The target is Immunity protein 26 from Acinetobacter.

Target sequence: MAINKRIKRKEGDITLIKLSNNSFCYGRVLAAPLFAFYNLNTSQPLLDIDQIIGKNVLFKVWVMKHAITSSRWEIIGNRNLDSNLISFPLFFKQDMFTKEFAIYDSRTSLEISAGYDECKSLERAAVWEPEHIEDRLKDFFEGNANKWVESLKPKL

Starting minibinder: GKKKEAIEKMKETVARFPDPEEKKKAEKAMEETIEIWNKYNPDDDDDNESDYIQLVQHFNYLLQVYVN

Modelled complex:
């Protein structure tokens, strides 16, 4: 399959994410800038799209669009998004100075005051570097904590 | 434009840090955010609000990473 270096970000695309010569993970392009990442780690590239999208989603976060437009993550197919992938997850924000929490709805841009317990299971409203997503995936499948995830957890 | 507004938001956040060492880290986060954006978006559209929201939210990411 030929990769066009002028690739545009397109919803429903499945990405091949190379962690090493013998370790591959898979992502899904959602509504900009959202991605989903599958609970699947393989020793060789898996190109059977239906096997990939049949796996559970590990997490959904915002990622810089150059993950796609720079060709860092290879596009290996496209499928229409299911209803569970077109919905917008909630995120949290925590003010750097007051430490106050809010739940953030990216569809409406509404922020609703919240507490630690409401935020601790959500992702922070932050746009990740693709290289740091690769570190997160590697750490997850090796059974290790990830320093980027730790940095983004809500703080008491 | 929207990019100018995003940069002003980042400058406002940096200015709020009272500790000089934390302010230096916040300035580094801002500078790196702008550098990465310009590197990968040389032909960016000044009217694309969603792109500049991503710029600010990436800055917030780097703030968490650098300032802890």
């Amino acid at each position: 399959m030929a990769i066009n270096k002028r690739i545009k970000r397109k919803e429903g695309d499945i990405t091949l994410i190379k962690l090493s010569n013998n370790s591959f993970c898979y992502g899904r392009v959602l509504a900009a800038p959202l991605f989903a990442f599958y609970n699947l780690n393989t020793s060789q590239p898996l190109l059977d799209i239906d096997q990939i999208i049949g796996k559970n989603v590990l997490f959904k976060v915002w990622v810089m669009k150059h993950a796609i437009t720079s060709s860092r993550w290879e596009i290996i197919g496209n499928r229409n998004l299911d209803s569970n992938l077109i919905s917008f997850p909630l995120f949290f924000k925590q003010d750097m100075f007051t430490k106050e929490f809010a739940i953030y709805d990216s569809r409406t841009s509404l922020e609703i005051s919240a507490g630690y317990d409401e935020c601790k299971s959500l992702e922070r409203a932050a746009v990740w570097e693709p290289e740091h997503i690769e570190d997160r995936l590697k750490d997850f499948f090796e059974g290790n904590a990830n320093k980027w995830v730790e940095s983004l957890k809500p703080k008491l | 434009g929207k990019k100018k507004e995003a940069i002003e938001k980042m400058k406002e956040t940096v200015a709020r840090f009272p500790d000089p060492e934390e302010k230096k880290k916040a300035e580094k986060a801002m500078e790196e955010t702008i550098e990465i954006w310009n590197k990968y978006n040389p032909d960016d559209d000044d009217d694309n609000e969603s792109d500049y929201i991503q710029l600010v939210q990436h800055f917030n990411y780097l703030l968490q990473v650098y300032v802890n």

Every structure and binding effect described here is a computed prediction, not a measurement.

Problem 1. The starting design is the first incumbent, or best so far. Its Asp51 forms a salt bridge with the target's Lys65. What does the swap D51W do?

Solution. It is predicted to be damaging. Tryptophan rests against Lys65 but cannot pair with its charge, which probably explains the setback.

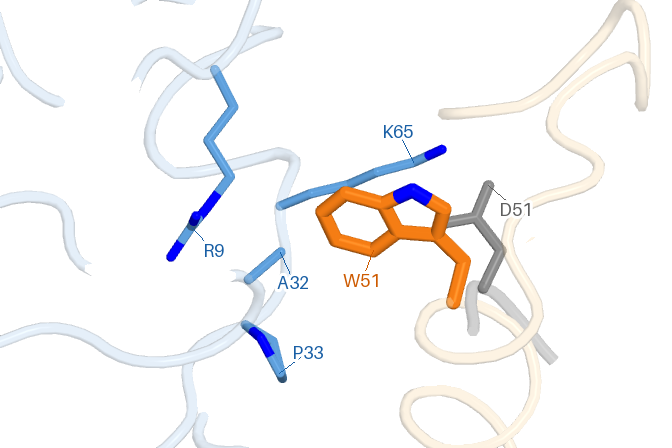
D51W is shown with the old side chain gray, the new one orange, and target residues, including Pro33 and Lys65, blue. Here and below, any dashes link polar atoms that lie close in one sampled model; the text counts only contacts that most of the models share.

Problem 2. The binder's Asn41 hydrogen-bonds to target Lys65, while its Thr13 and Asn68 graze target Phe97 and Ser151, respectively. How do T13L, N41D and N68D fare together?

Solution. They are predicted to destabilize the complex. The aspartates form salt bridges with target Lys65 and Lys155, but binder Gln57 loses its backbone hydrogen bond to target Val127, possibly outweighing them.

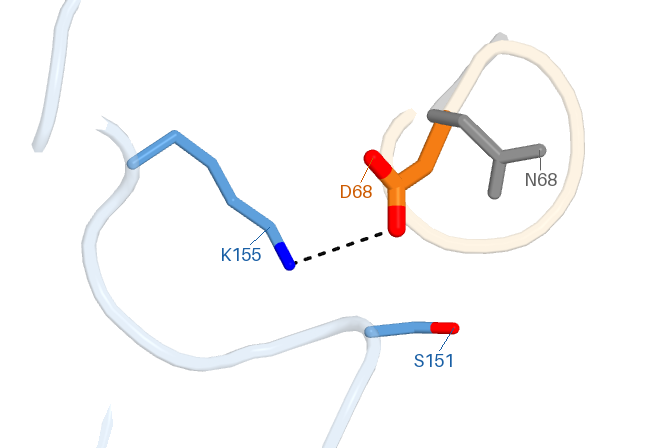
N68D appears with target Ser151 and Lys155.

Problem 3. T13S and N41Q revisit two of those positions, and Q54M replaces a third-helix glutamine lying against target Pro33. What follows?

Solution. This mutant is predicted to be damaging. Binder Gln41 keeps the hydrogen bond, and the methionine trades Pro33 for target Met64, Lys65 and Val127. These contacts offer no clear explanation.

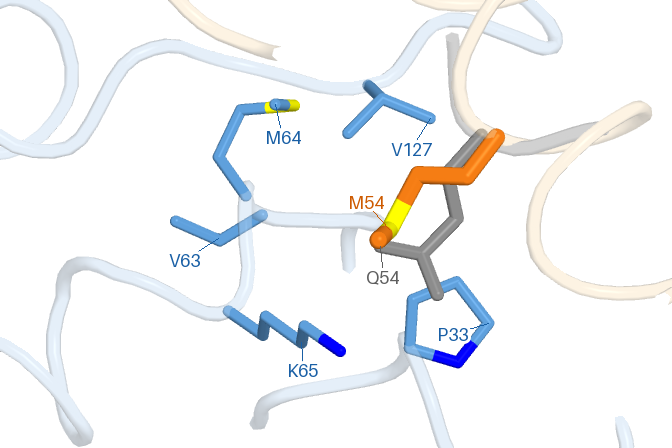
Q54M appears among target Pro33, Met64, Lys65 and Val127.

Problem 4. Tyr61, in the binder's third helix, touches target Ala126, Val127, Trp128 and Leu152 and hydrogen-bonds to His132. What happens with Y61V?

Solution. The swap is predicted to be tolerated, and the incumbent stays. Valine reaches only Ala126, and the contacts do not reveal why losing so much costs so little.

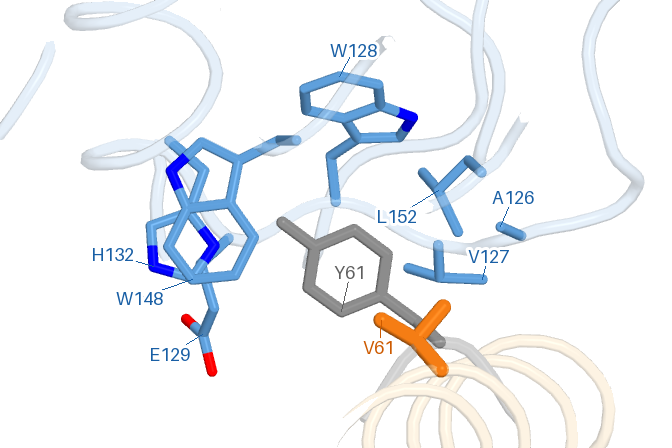
Y61V is drawn with target Ala126, Trp128, His132 and Leu152.

Problem 5. One turn along, binder Val65 leans on target Trp148. What does V65R do?

Solution. Arginine is predicted to be tolerated, without displacing the incumbent. It still meets Trp148, so its hydrocarbon stem may stand in for valine.

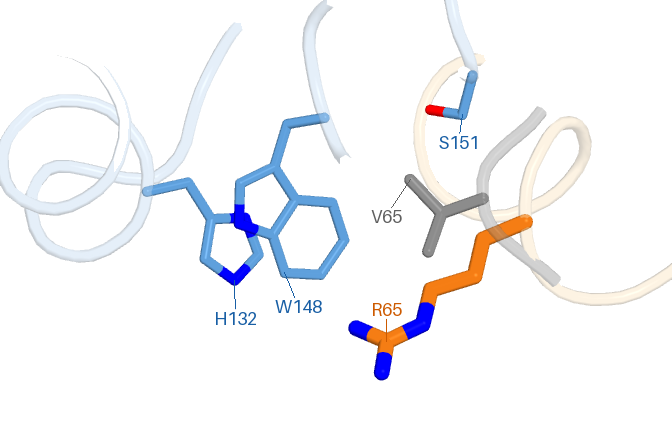
V65R appears beside target Trp148 and Ser151.

Problem 6. Binder His58 contacts target Met64 and hydrogen-bonds to Glu129 and the Val127 backbone. The binder's Asn41 bonds to target Lys65, and its Leu63 grazes target Met96. How do N41Y, H58Y and L63F fare?

Solution. The trio is predicted to be damaging. Binder Tyr41 gains hydrogen bonds to target His66, and the phenylalanine settles against Met96. However, binder Tyr58 makes neither of histidine's hydrogen bonds, a plausible but unisolated cause.

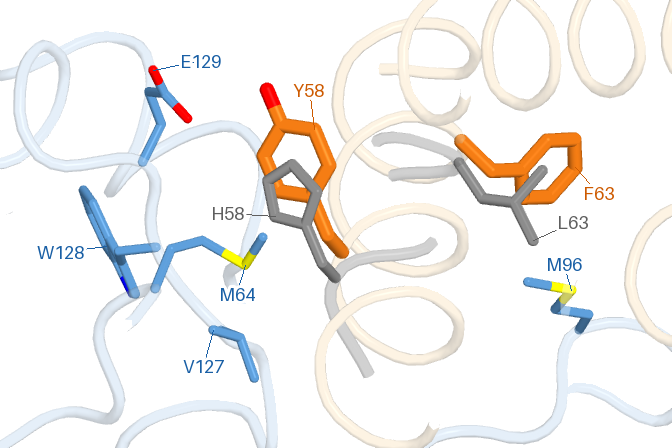
H58Y and L63F appear with target Met64, Met96, Val127 and Glu129.

Problem 7. Binder Arg16 lies against target Phe97. In the binder's second helix, Trp37 covers target Met64, and Ile36 skims target Met64, His66 and Glu129. What of R16W, I36W and W37V?

Solution. They are predicted to destabilize the complex severely. The new tryptophans reach Phe97, His66 and Glu129, but valine makes no lasting contact. Uncovering nonpolar Met64 may contribute.

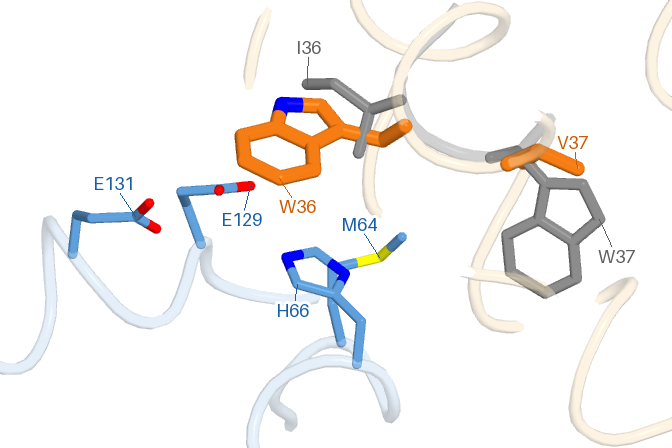
I36W and W37V appear with target Met64, His66 and Glu129.

Problem 8. Binder Gln57 touches target Trp62 and pairs backbones with Val127. What if Q57V joins R16N, beside target Phe97, and H58F, at the histidine bonded to target Val127 and Glu129?

Solution. This combination is predicted to be highly damaging. All three positions keep their neighbors, but phenylalanine cannot supply histidine's hydrogen bonds, which is probably part of the cost.

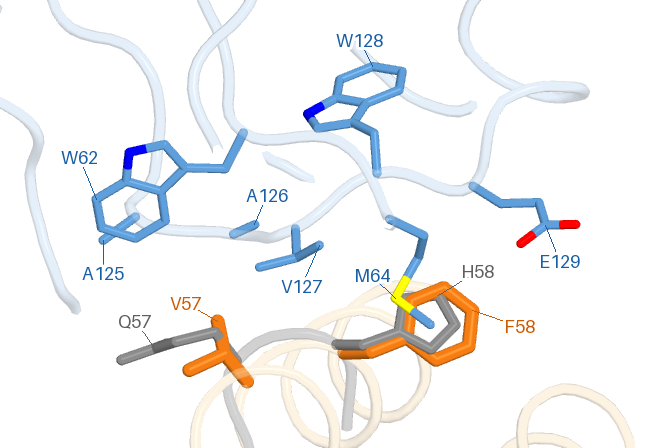
Q57V and H58F appear among target Trp62, Met64, Val127 and Glu129.

Problem 9. The binder's Arg16 and Phe17 together cover target Met96 and Phe97, while its Gln64 hydrogen-bonds to target Arg124 and touches Leu152. What do R16K, F17I and Q64F do?

Solution. They are predicted to destabilize the complex greatly. Lysine and isoleucine preserve the old contacts, whereas phenylalanine loses the hydrogen bond and Leu152, making Q64F a suspect.

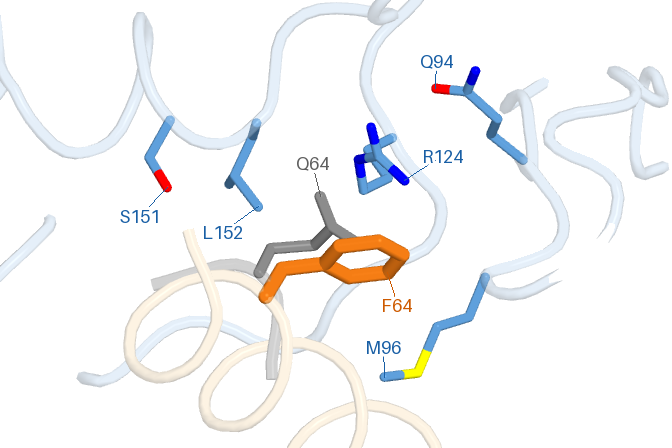
Q64F is drawn with target Arg124, Ser151 and Leu152.

Problem 10. H58T changes only the binder histidine that meets target Met64, Val127 and Glu129. What results?

Solution. Alone, this swap is predicted to be severely damaging. The binder can no longer be placed reliably, so its contacts are unknown. Threonine is presumably too short to bridge histidine's partners.

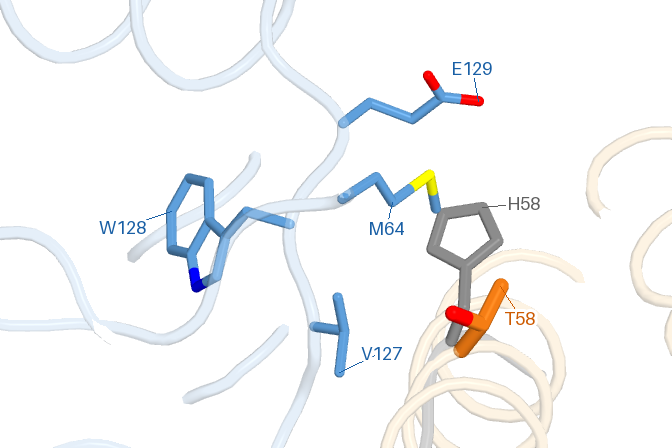
H58T appears with target Met64, Val127 and Glu129.

Problem 11. Arg16, in the binder's first helix, rests on target Phe97. How does R16A fare?

Solution. Alanine is predicted to be damaging. It still touches Phe97, but a methyl group likely covers the ring less well than arginine's long side chain.

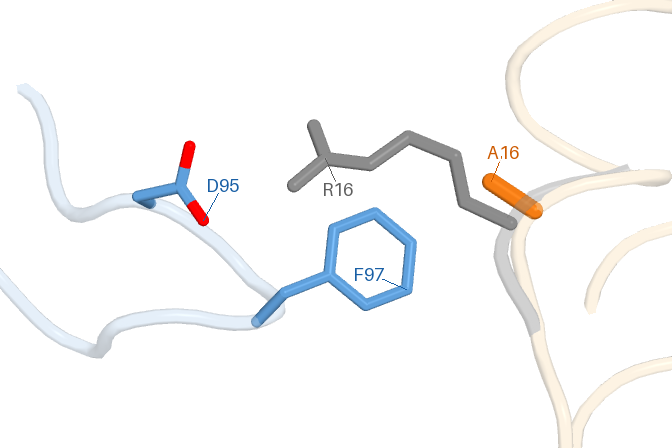
R16A appears beside target Asp95 and Phe97.

Problem 12. Tyr40, in the binder's second helix, lies against target His66 and Ser70. What does Y40R do?

Solution. It is predicted to destabilize the complex strongly. Arginine finds no steady partner, and binder Trp37 loses target Met64, suggesting that the tyrosine ring helps seat this helix.

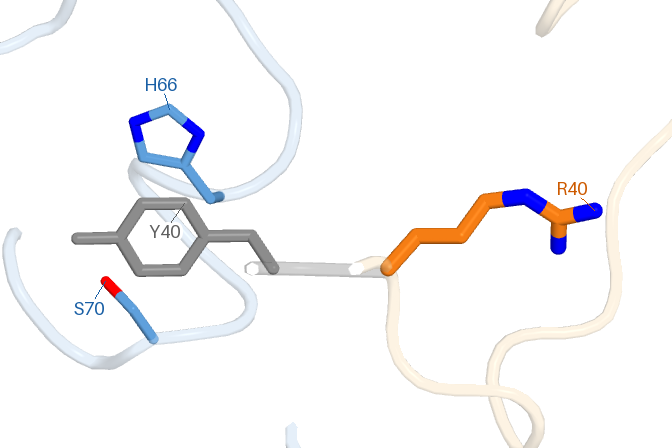
Y40R appears with target His66 and Ser70.

Problem 13. Binder Phe17 touches target Met96 and Phe97, while binder Gln57 and His58 both hydrogen-bond to target Val127. What follows from F17Y, Q57L and H58T?

Solution. The mutant is predicted to be very damaging. No trustworthy arrangement of the complex emerges. H58T did the same alone and could suffice here, leaving the other swaps unjudged.

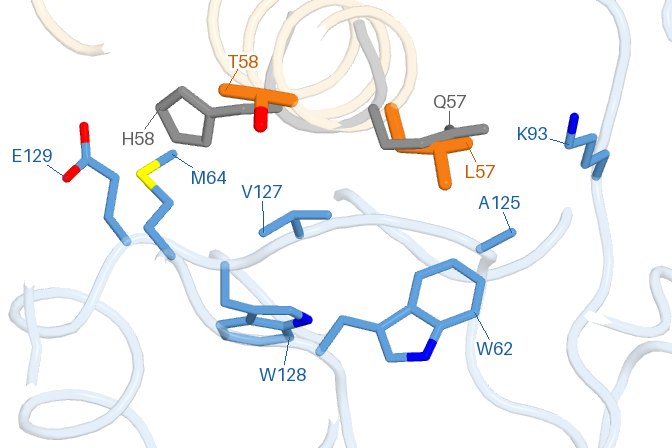
Q57L and H58T are drawn with target Trp62, Val127 and Glu129.

Problem 14. What if the binder tyrosine against target His66 and Ser70 takes the swap Y40S?

Solution. Serine is predicted to be damaging, though less so than arginine. It hydrogen-bonds to His66 but loses Ser70, apparently an incomplete substitute for a broad ring.

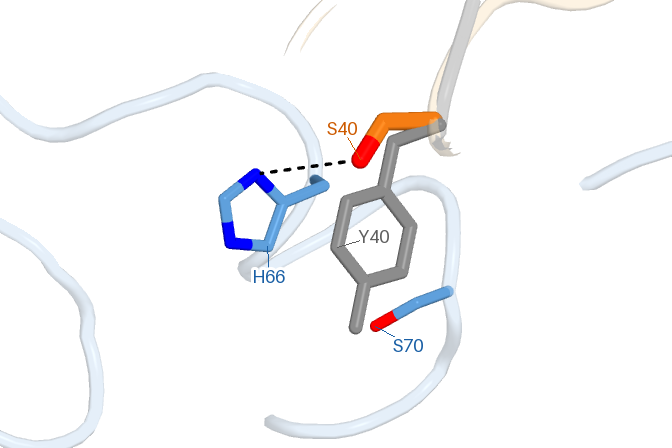
Y40S appears with target His66 and Ser70.

Problem 15. The binder's C-terminal Asn68 only brushes target Ser151. What does N68V do?

Solution. It is predicted to be advantageous, and this mutant becomes the incumbent. The valine takes over target Met96 from binder Val67, and binder Gln64 gains a hydrogen bond to the Ser151 backbone. A nonpolar end probably suits the greasy methionine.

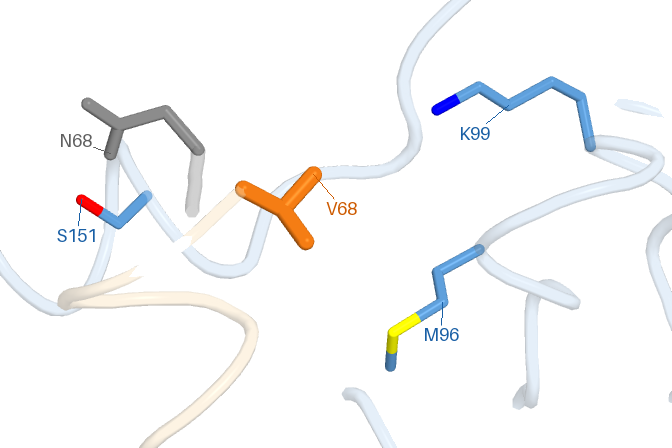
N68V appears with target Met96, Lys99 and Ser151.

Problem 16. Binder Tyr61 now touches target Ala126, Trp128 and Leu152 and hydrogen-bonds to His132. How does Y61F fare?

Solution. Removing the hydroxyl is predicted to stabilize the complex, so Y61F joins N68V in the incumbent. Phenylalanine loses the bond, keeps those neighbors and adds target Trp148. This largely nonpolar pocket seems not to need the hydroxyl, consistent with the tolerance of valine.

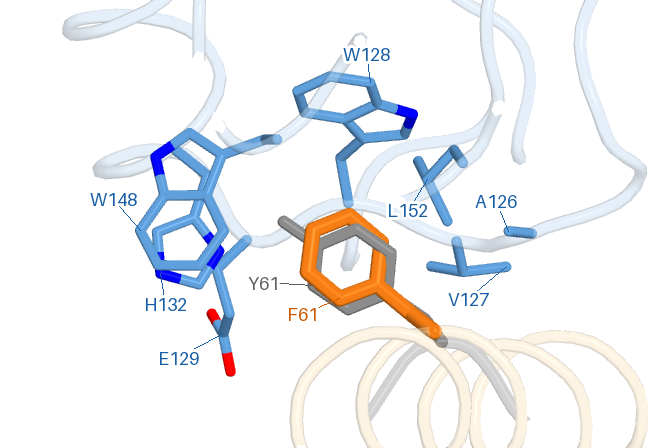
Y61F appears among target Trp128, His132, Trp148 and Leu152.

Problem 17. Binder Ile36 now touches target Glu129, binder Gln54 meets target Pro33, Met64 and Lys65, and binder Phe61 fills the pocket just described. What of I36K, Q54E and F61Y?

Solution. Together they are predicted to be tolerated, and the incumbent stands. Lysine forms a salt bridge with Glu129, glutamate retains a hydrogen bond to the Lys65 backbone, and tyrosine again bonds to target His132. The new charge pair may offset the return to tyrosine.

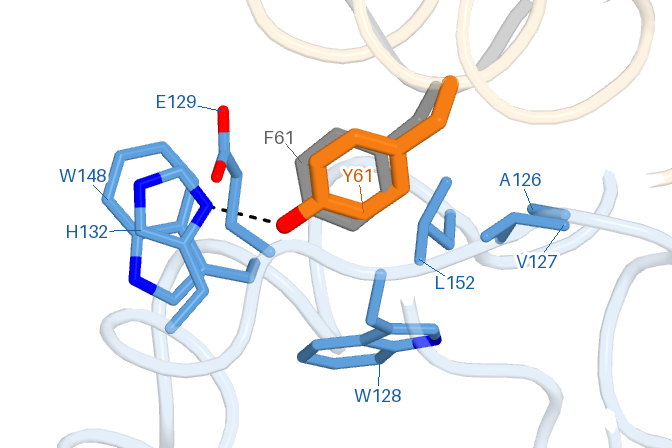
F61Y appears among target Trp128, His132, Trp148 and Leu152.

Problem 18. Binder Gln64 hydrogen-bonds to target Arg124 and touches Leu152. What does Q64K do?

Solution. Lysine is predicted to destabilize the complex. It keeps both neighbors but loses the bond and puts a positive charge beside Arg124, probably causing repulsion.

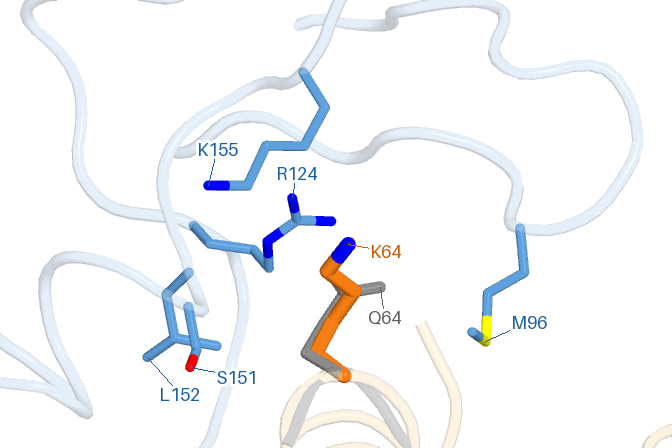
Q64K is drawn with target Arg124, Leu152 and Lys155.

Problem 19. The binder's loop residue Asp47 has no steady target partner, its Gln57 touches target Trp62, Ala126 and Val127, and its Val65 meets target Trp148. How do D47I, Q57Y and V65W fare?

Solution. The set is predicted to be advantageous and enters the incumbent. Tyrosine keeps the old contacts, including the backbone bond to Val127, and adds target Ala125 and a hydrogen bond to Lys93. Tryptophan spreads across target Lys147, Trp148 and Ser151, while isoleucine remains unengaged. Broader aromatic coverage is the likely reason, though no single swap can be credited.

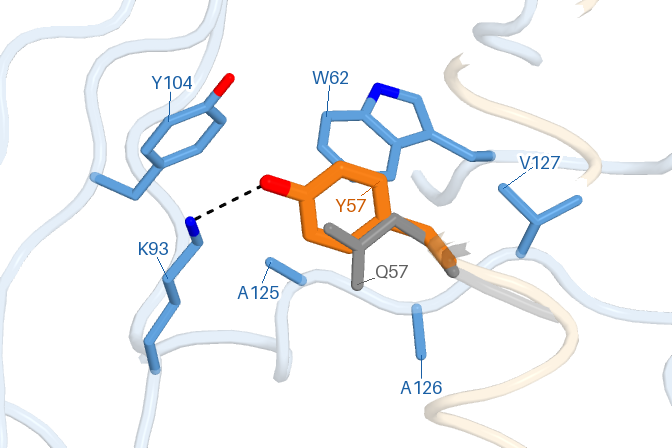
Q57Y appears among target Trp62, Lys93, Ala125 and Val127.

The best design overall carries D47I, Q57Y, Y61F, V65W and N68V. It is predicted to bind far better than the start, through a confidently modelled interface.

Final sequence: GKKKEAIEKMKETVARFPDPEEKKKAEKAMEETIEIWNKYNPDDDDINESDYIQLVYHFNFLLQWYVV

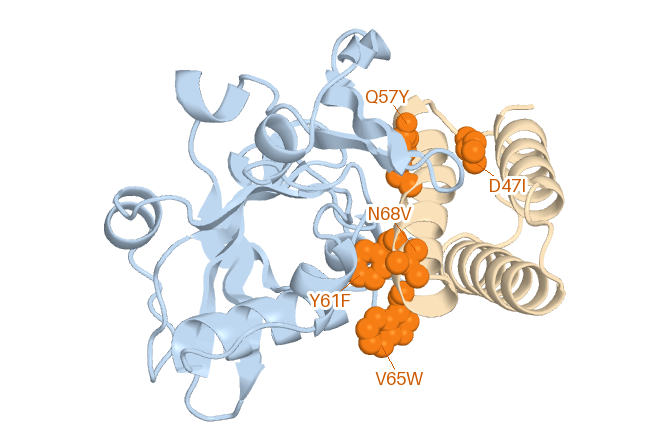
The final complex shows the target pale blue and the binder pale orange, with side chains changed from the start as orange spheres.

Against this target, the predictions favor a binder whose third helix lies along target Ala125 to Glu129. Binder His58 appears central, hydrogen-bonding to the target's Val127 backbone, and every mutant replacing it fares worse. Around it, they favor phenylalanine at binder position 61 for the nonpolar pocket, neutral glutamine at 64 for target Arg124, and valine at 68 for target Met96. Large aromatics at binder positions 57 and 65 are favored as a set with D47I.

On the flanks, the predictions favor keeping the binder's long Arg16 on target Phe97, its aromatic Trp37 and Tyr40 on target Met64 and His66, and its acidic Asp51 beside target Lys65. They argue against shrinking these supports, giving up that salt bridge, placing positive charge beside target Arg124, or assuming that added contacts alone make a better design.